# Antibody replacements against a Roizmanbacteria endonuclease

The target is an endonuclease from Candidatus Roizmanbacteria.

Target sequence: MQYFFYILRCADNSLYSGVTTDLNRRLSEHNGDGNKGAKYTRSHRPVQLVHTEQYEGRSAALRRESEVKNMTKEEKEKLLK

Starting antibody Fv, with its heavy (H:) and light (L:) chains each numbered sequentially: VH: EVQLVESGGGLVQPGKSLKLSCEASGFIFSLVPMHWVRQAPGRGLESVAYINHDGSQKKYADAVKGRFTVSRDNAKNLLFLQMNILKSEDTAMYYCARELNLKLYWGQGTMVTVSS VL: DIQMTQSPSSLPASLGDRVTINCQASQDIQNLLNWYQQKPGKAPKLLIYYTDRLADGVPSRFSGSGSGRDSSFTISSLESEDIGSYYCQQSLSMLSTFGPGTKLEIK

All structures and binding outcomes here are computed predictions, and none has been measured.

## The heavy chain at the target's strand and terminal helix

H:Asn101, in CDR-H3, hydrogen-bonds to the backbone of target Val50 and to both backbone and side chain of Thr52, while resting against His51. Is the H:p.Asn101Ser variant predicted to bind more strongly?

Yes, it appears to, and the replacement is carried forward. Serine keeps the His51 contact and the bond to the Thr52 backbone but gives up the others. A smaller polar residue may fit more easily against this strand, although the contacts alone do not explain the gain.

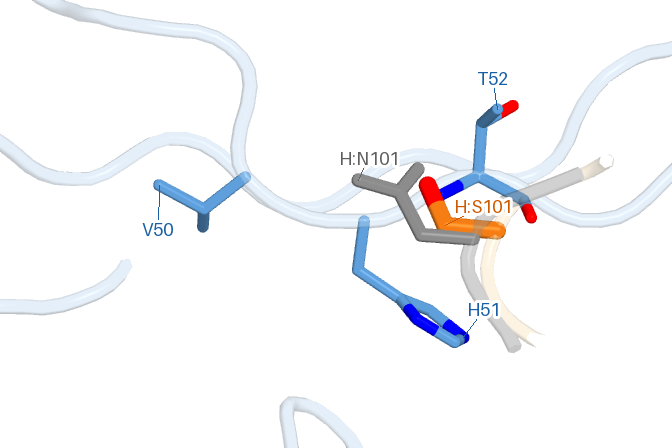
H:p.Asn101Ser beside target Val50, His51 and Thr52, with the old side chain gray, the new one orange and target residues blue. Only one of the repeated predictions is pictured each time, with dashes for its possible hydrogen bonds; some don't hold up in repeat predictions, and the text doesn't count them.

H:Ile28, in CDR-H1, lies against target Lys78. How would binding shift if the antibody took on H:p.Ile28Thr?

Predicted binding hardly shifts, and isoleucine stays. Threonine makes no lasting target contact, and hydrogen bonds from other binder residues to target Arg64, Tyr55 and Gln54 disappear. Why these losses cost so little is unclear, but the Lys78 contact seems dispensable.

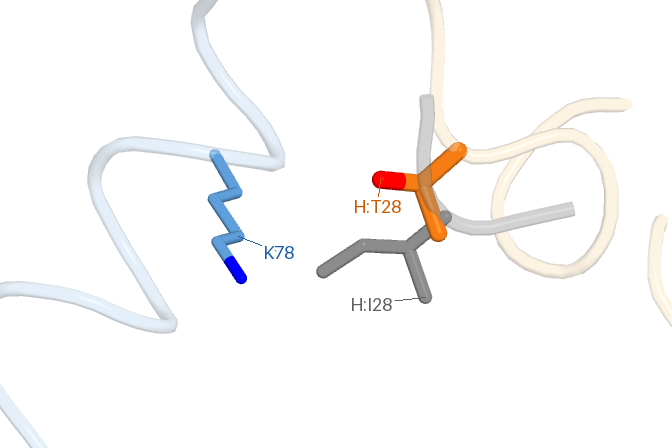
H:p.Ile28Thr beside target Lys78.

## The light-chain loops

L:Asn31, in CDR-L1, only grazes target Asn24. Does L:p.Asn31Pro impair binding?

Yes, binding is predicted to suffer, so asparagine is kept. Proline brushes target Asn24, Leu27 and Leu49, and contacts form elsewhere with His51 and Gln48. However, H:Leu31 loses its hold on target Arg64 and Leu79, and H:His53 loses its hydrogen bond to Tyr55. Proline's constrained backbone may reshape the loop and tilt the antibody at the heavy chain's expense.

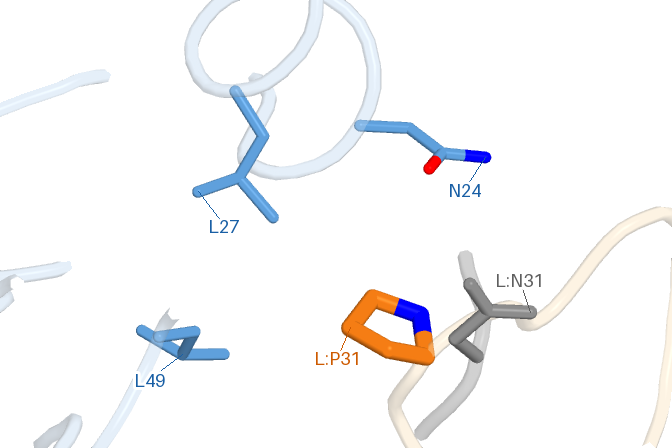
L:p.Asn31Pro near target Asn24, Leu27 and Leu49, with the old binder laid onto the new pose.

L:Ser93, in CDR-L3, hydrogen-bonds through its backbone to target Gln54. Compared with the best design so far, does L:p.Ser93Thr improve binding?

No, computed binding is on a par, and serine remains. Threonine makes the same bond, which presumably depends little on an extra methyl group in the side chain.

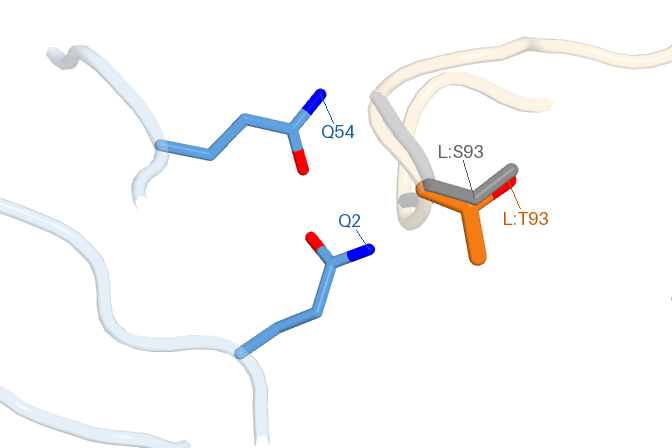
L:p.Ser93Thr beside target Gln2 and Gln54.

L:Arg53, in CDR-L2, donates a hydrogen bond to the backbone of target Leu49. Is L:p.Arg53Gln better, worse or the same as the best design so far?

It is predicted to bind about the same, so arginine stays. Glutamine has no persistent target contact, and the backbone bond from H:Leu31 to target Arg64 also goes. Neither arginine's charge nor its bond to Leu49 seems essential in this design.

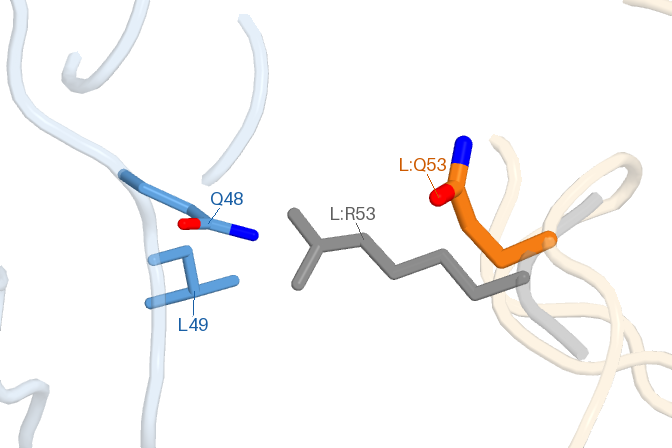
L:p.Arg53Gln near target Gln48 and Leu49.

## CDR-H1 and CDR-H3

H:Leu31 sits against target Leu79 and hydrogen-bonds through its backbone to Arg64. Is the H:p.Leu31Gln variant predicted to bind more strongly?

Yes, modelled binding is stronger, and this becomes the best design so far, carrying both H:Gln31 and H:Ser101. Glutamine preserves the Leu79 contact and now bonds to Arg64 with its side chain. It probably suits this mixed surface because its methylene groups can lie against leucine while its neutral amide accepts a hydrogen bond from arginine.

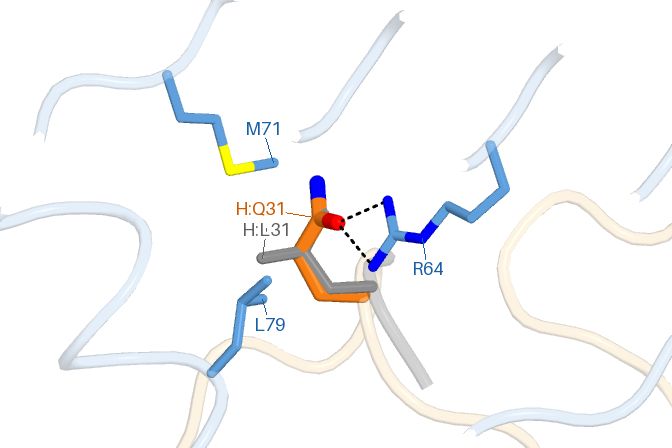
H:p.Leu31Gln among target Arg64, Met71 and Leu79.

H:Gln31 now spans target Arg64 and Leu79. How would binding shift with H:p.Gln31Lys?

It is expected to weaken sharply, and glutamine is retained. No reliable bound arrangement emerges, so the new contacts are unknown. Lysine cannot accept the hydrogen bond, and it would bring a positive charge close to the positive Arg64.

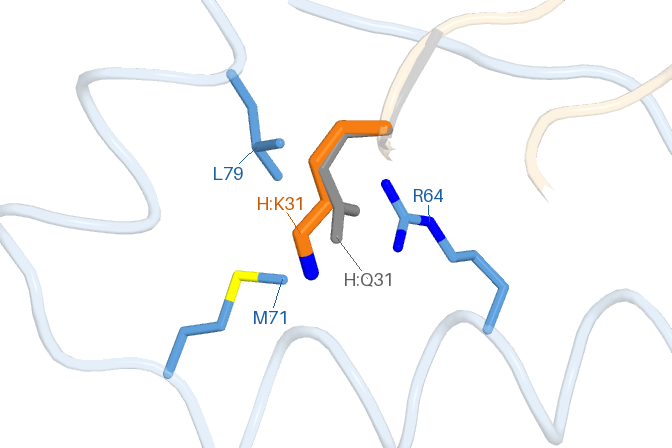
H:p.Gln31Lys laid onto the earlier design's pose, near target Arg64, Met71 and Leu79.

H:Leu102, in CDR-H3, nestles against target Thr52 and Gln54. Does H:p.Leu102Pro impair binding?

Yes, predicted binding is severely impaired, so leucine stays. Proline has no stable contact with the target, and the backbone bonds from L:Gln30 to target Asn24 and from L:Ser93 to Gln54 are lost. Added contacts from H:Ser101 to target Thr52 and from H:Gln31 to Arg64 do not compensate. The likely cause is the loss of leucine's nonpolar bulk against the strand, a distorted loop, or both.

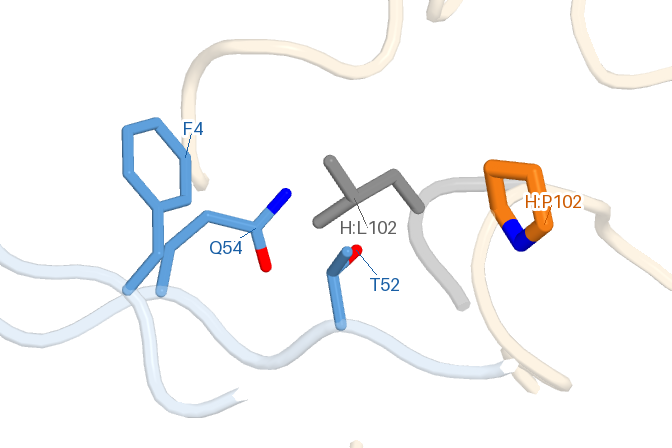
H:p.Leu102Pro near target Phe4, Thr52 and Gln54.

## The light chain around target Asn24, Leu49 and Tyr55

L:Gln30, in CDR-L1, leans on target Asp22 and bonds through its backbone to Asn24. Compared with the best design so far, does L:p.Gln30Arg improve binding?

No, computed binding declines steeply, and the replacement is dropped. A salt bridge to Asp22 might look plausible, but the antibody can no longer be placed on the target with confidence. Arginine may be too long for this spot, and a nearby opposite charge does not guarantee a usable geometry.

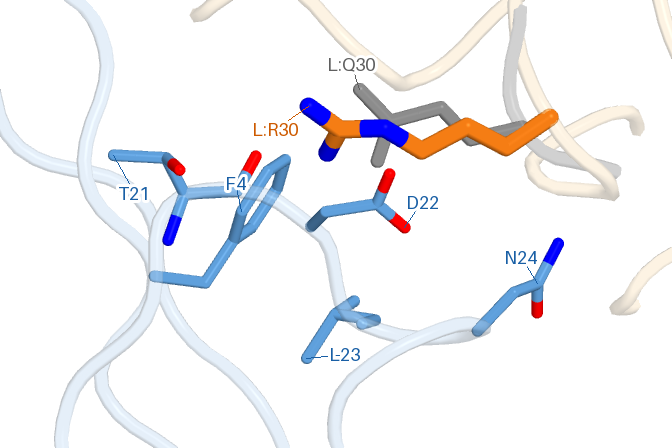
L:p.Gln30Arg laid onto the earlier design's pose, near target Asp22, Leu23 and Asn24.

L:Met94, in CDR-L3, lies along target Gln54, Tyr55 and Glu56, and its backbone bonds to Gln54. Is L:p.Met94Ser better, worse or the same for binding?

It is predicted to be far worse, so methionine stays. The modelled complex is too uncertain to show contacts. Serine is probably too short and polar to cover the stretch of strand that methionine's flexible, nonpolar side chain follows.

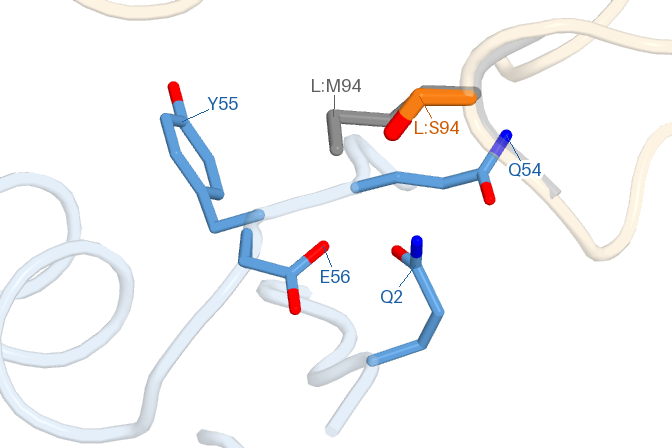
L:p.Met94Ser laid onto the earlier design's pose, beside target Gln54, Tyr55 and Glu56.

In the best design so far, L:Tyr50 of CDR-L2 makes only glancing contact with target Leu49. Is the L:p.Tyr50Asp variant predicted to bind more strongly?

No, it is predicted to bind much more weakly and is set aside. It has no dependable binding pose. The ring may shield Leu49 or support neighboring binder loops, whereas aspartate would put a charge beside a hydrophobic side chain.

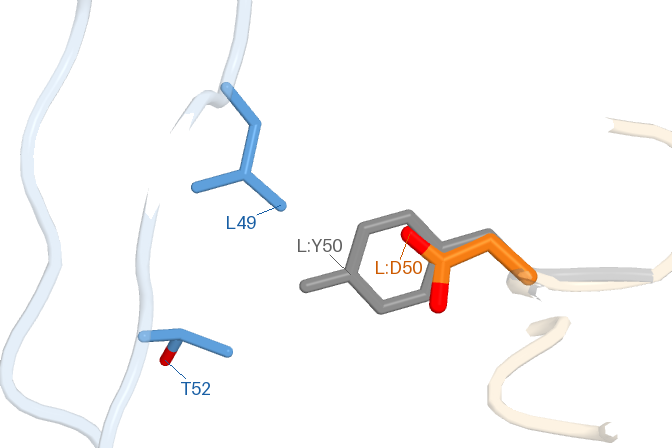
L:p.Tyr50Asp laid onto the earlier design's pose, near target Leu49 and Thr52.

With L:Tyr50 still just brushing target Leu49, how would binding shift with L:p.Tyr50Glu?

It is expected to weaken greatly, and tyrosine is kept. Again no trustworthy pose emerges, so the longer acid offers no rescue. Both variants remove a ring and add a negative charge, and they cannot show which change matters more.

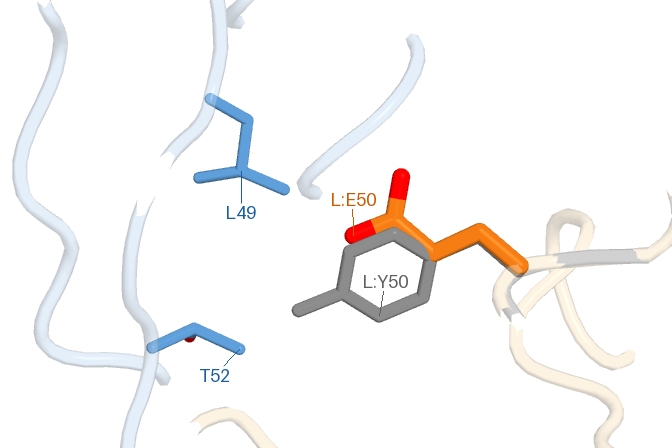
L:p.Tyr50Glu laid onto the earlier design's pose, near target Leu49 and Thr52.

L:Met94 still covers target Gln54, Tyr55 and Glu56. Does L:p.Met94Glu impair binding?

Yes, modelled binding falls heavily, and methionine remains. The bound arrangement is unresolved. Glutamate has roughly methionine's reach but could be repelled by Glu56. Together with the serine result, this suggests that the position needs nonpolar surface and that length alone is not enough.

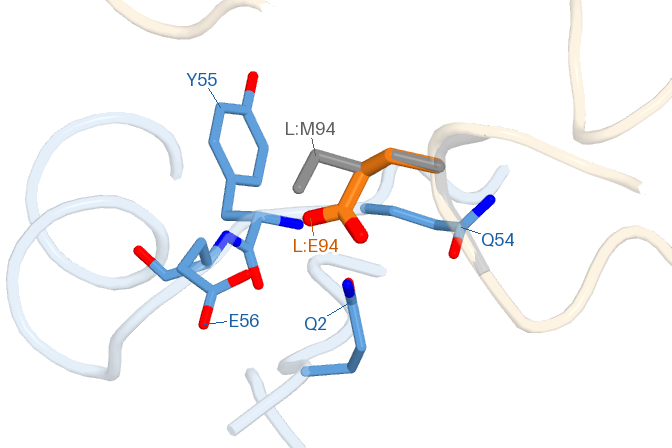
L:p.Met94Glu laid onto the earlier design's pose, beside target Gln54, Tyr55 and Glu56.

## The heavy chain around target Arg64 and Glu56

H:Gln31 hydrogen-bonds to target Arg64 and rests on Leu79. Compared with the best design so far, does H:p.Gln31Asp improve binding?

No, predicted binding declines drastically, so glutamine stays. Although aspartate could in principle pair with Arg64, no convincing complex forms. Leucine and glutamine both fare much better than lysine or aspartate, which suggests that the site prefers an uncharged side chain able to lie against Leu79.

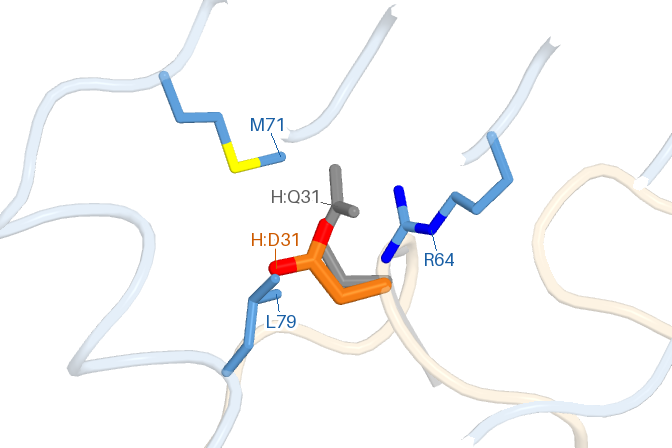
H:p.Gln31Asp laid onto the earlier design's pose, near target Arg64, Met71 and Leu79.

H:Gln57, in CDR-H2, presses against target Glu56 and hydrogen-bonds to its backbone. Is H:p.Gln57Val better, worse or the same as the best design so far?

Its computed binding is far worse, and glutamine is retained. Valine's side chain cannot hydrogen-bond and scarcely reaches Glu56. H:His53 also loses its bond and packing with target Tyr55, while H:Asp54 no longer sits near the like-charged Glu67. The loop seems to pull away from the target, at a cost that outweighs any relief from repulsion.

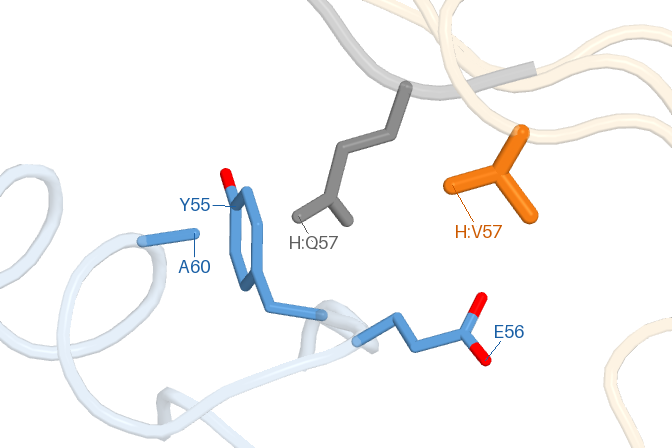
H:p.Gln57Val near target Tyr55, Glu56 and Ala60.

## CDR-L2 and the base of CDR-H3

L:Arg53 now only skims target Gln48 and Leu49. Is the L:p.Arg53Ser variant predicted to bind more strongly?

No, modelled binding is much weaker, and arginine stays. Serine holds no target contact, and packing is lost between H:Ser101 and target His51 and between L:Leu32 and target Leu23. Since glutamine is tolerated here, length may matter more than charge, though that comparison comes from a design without H:Gln31.

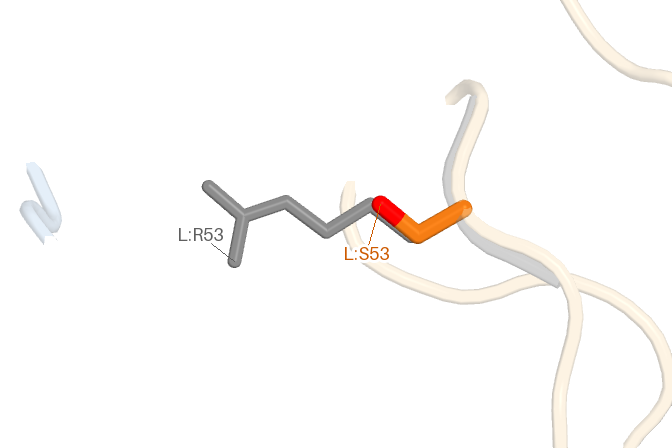
L:p.Arg53Ser with the old binder laid onto the new pose and no target residue close enough to draw.

H:Leu104, in CDR-H3, has no sustained contact with the target. How would binding shift if the antibody took on H:p.Leu104Val?

It is predicted to strengthen, and the replacement is carried forward. Valine makes no sustained contact either, but its neighbors rearrange. H:Leu100 moves from target Lys81 to Leu79, and H:Ser101 gives up its packing against His51 and its bond to the Thr52 backbone. H:Gln31 adds a bond from its backbone to target Arg64, and H:Gln57 settles against Tyr55. The effect is presumably indirect, with the smaller, branched side chain changing how CDR-H3 sits.

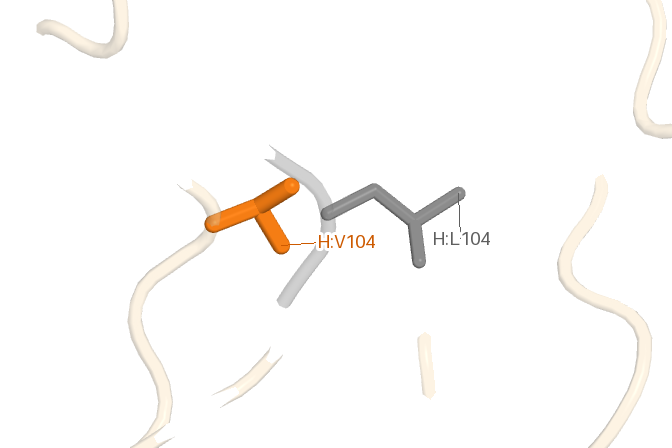
H:p.Leu104Val, with no target residue close enough to draw.

## The interface as a whole

The best design overall is H:p.Leu31Gln + H:p.Asn101Ser + H:p.Leu104Val. It is predicted to bind far better than the starting antibody, and its interface is modelled with confidence.

Final sequence: VH: EVQLVESGGGLVQPGKSLKLSCEASGFIFSQVPMHWVRQAPGRGLESVAYINHDGSQKKYADAVKGRFTVSRDNAKNLLFLQMNILKSEDTAMYYCARELSLKVYWGQGTMVTVSS VL: DIQMTQSPSSLPASLGDRVTINCQASQDIQNLLNWYQQKPGKAPKLLIYYTDRLADGVPSRFSGSGSGRDSSFTISSLESEDIGSYYCQQSLSMLSTFGPGTKLEIK

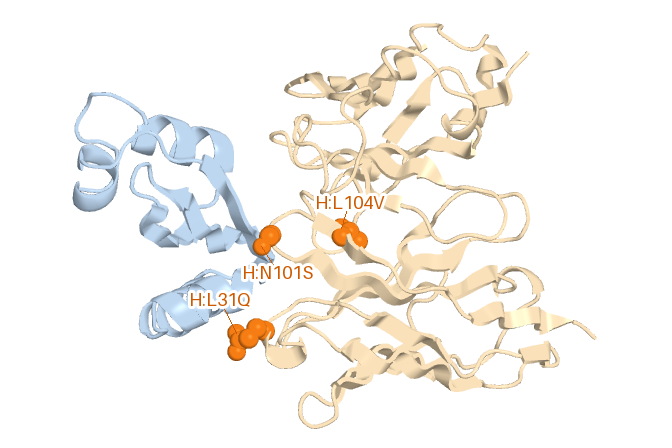
The whole final complex, with the target pale blue, the binder pale orange and side chains that differ from the start as orange spheres.

On the heavy chain, the predictions favor neutral side chains that can both pack and hydrogen-bond: H:Gln31 against target Arg64 and Leu79, and H:Gln57 against target Tyr55 and Glu56. H:His53 also engages target Tyr55, Arg64 and Glu67, though no variant tests it. In CDR-H3 they favor a small H:Ser101, a compact H:Val104 and a nonpolar H:Leu102, which in the final design lies against target Leu49, Val50 and His51.

On the light chain, they favor the long, nonpolar L:Met94 along target Gln54 to Glu56, the neutral amide of L:Gln30 beside Asp22 to Asn24, and the aromatic L:Tyr50 against Leu49. A long polar side chain seems to suit the position of L:Arg53, near target Gln48 and Leu49.

The predictions argue against the charged replacements tried at H:Gln31, L:Gln30, L:Tyr50 and L:Met94, even where the target offers an opposite charge nearby. They also disfavor proline at L:Asn31 or H:Leu102, and short side chains in place of H:Gln57, L:Arg53 or L:Met94.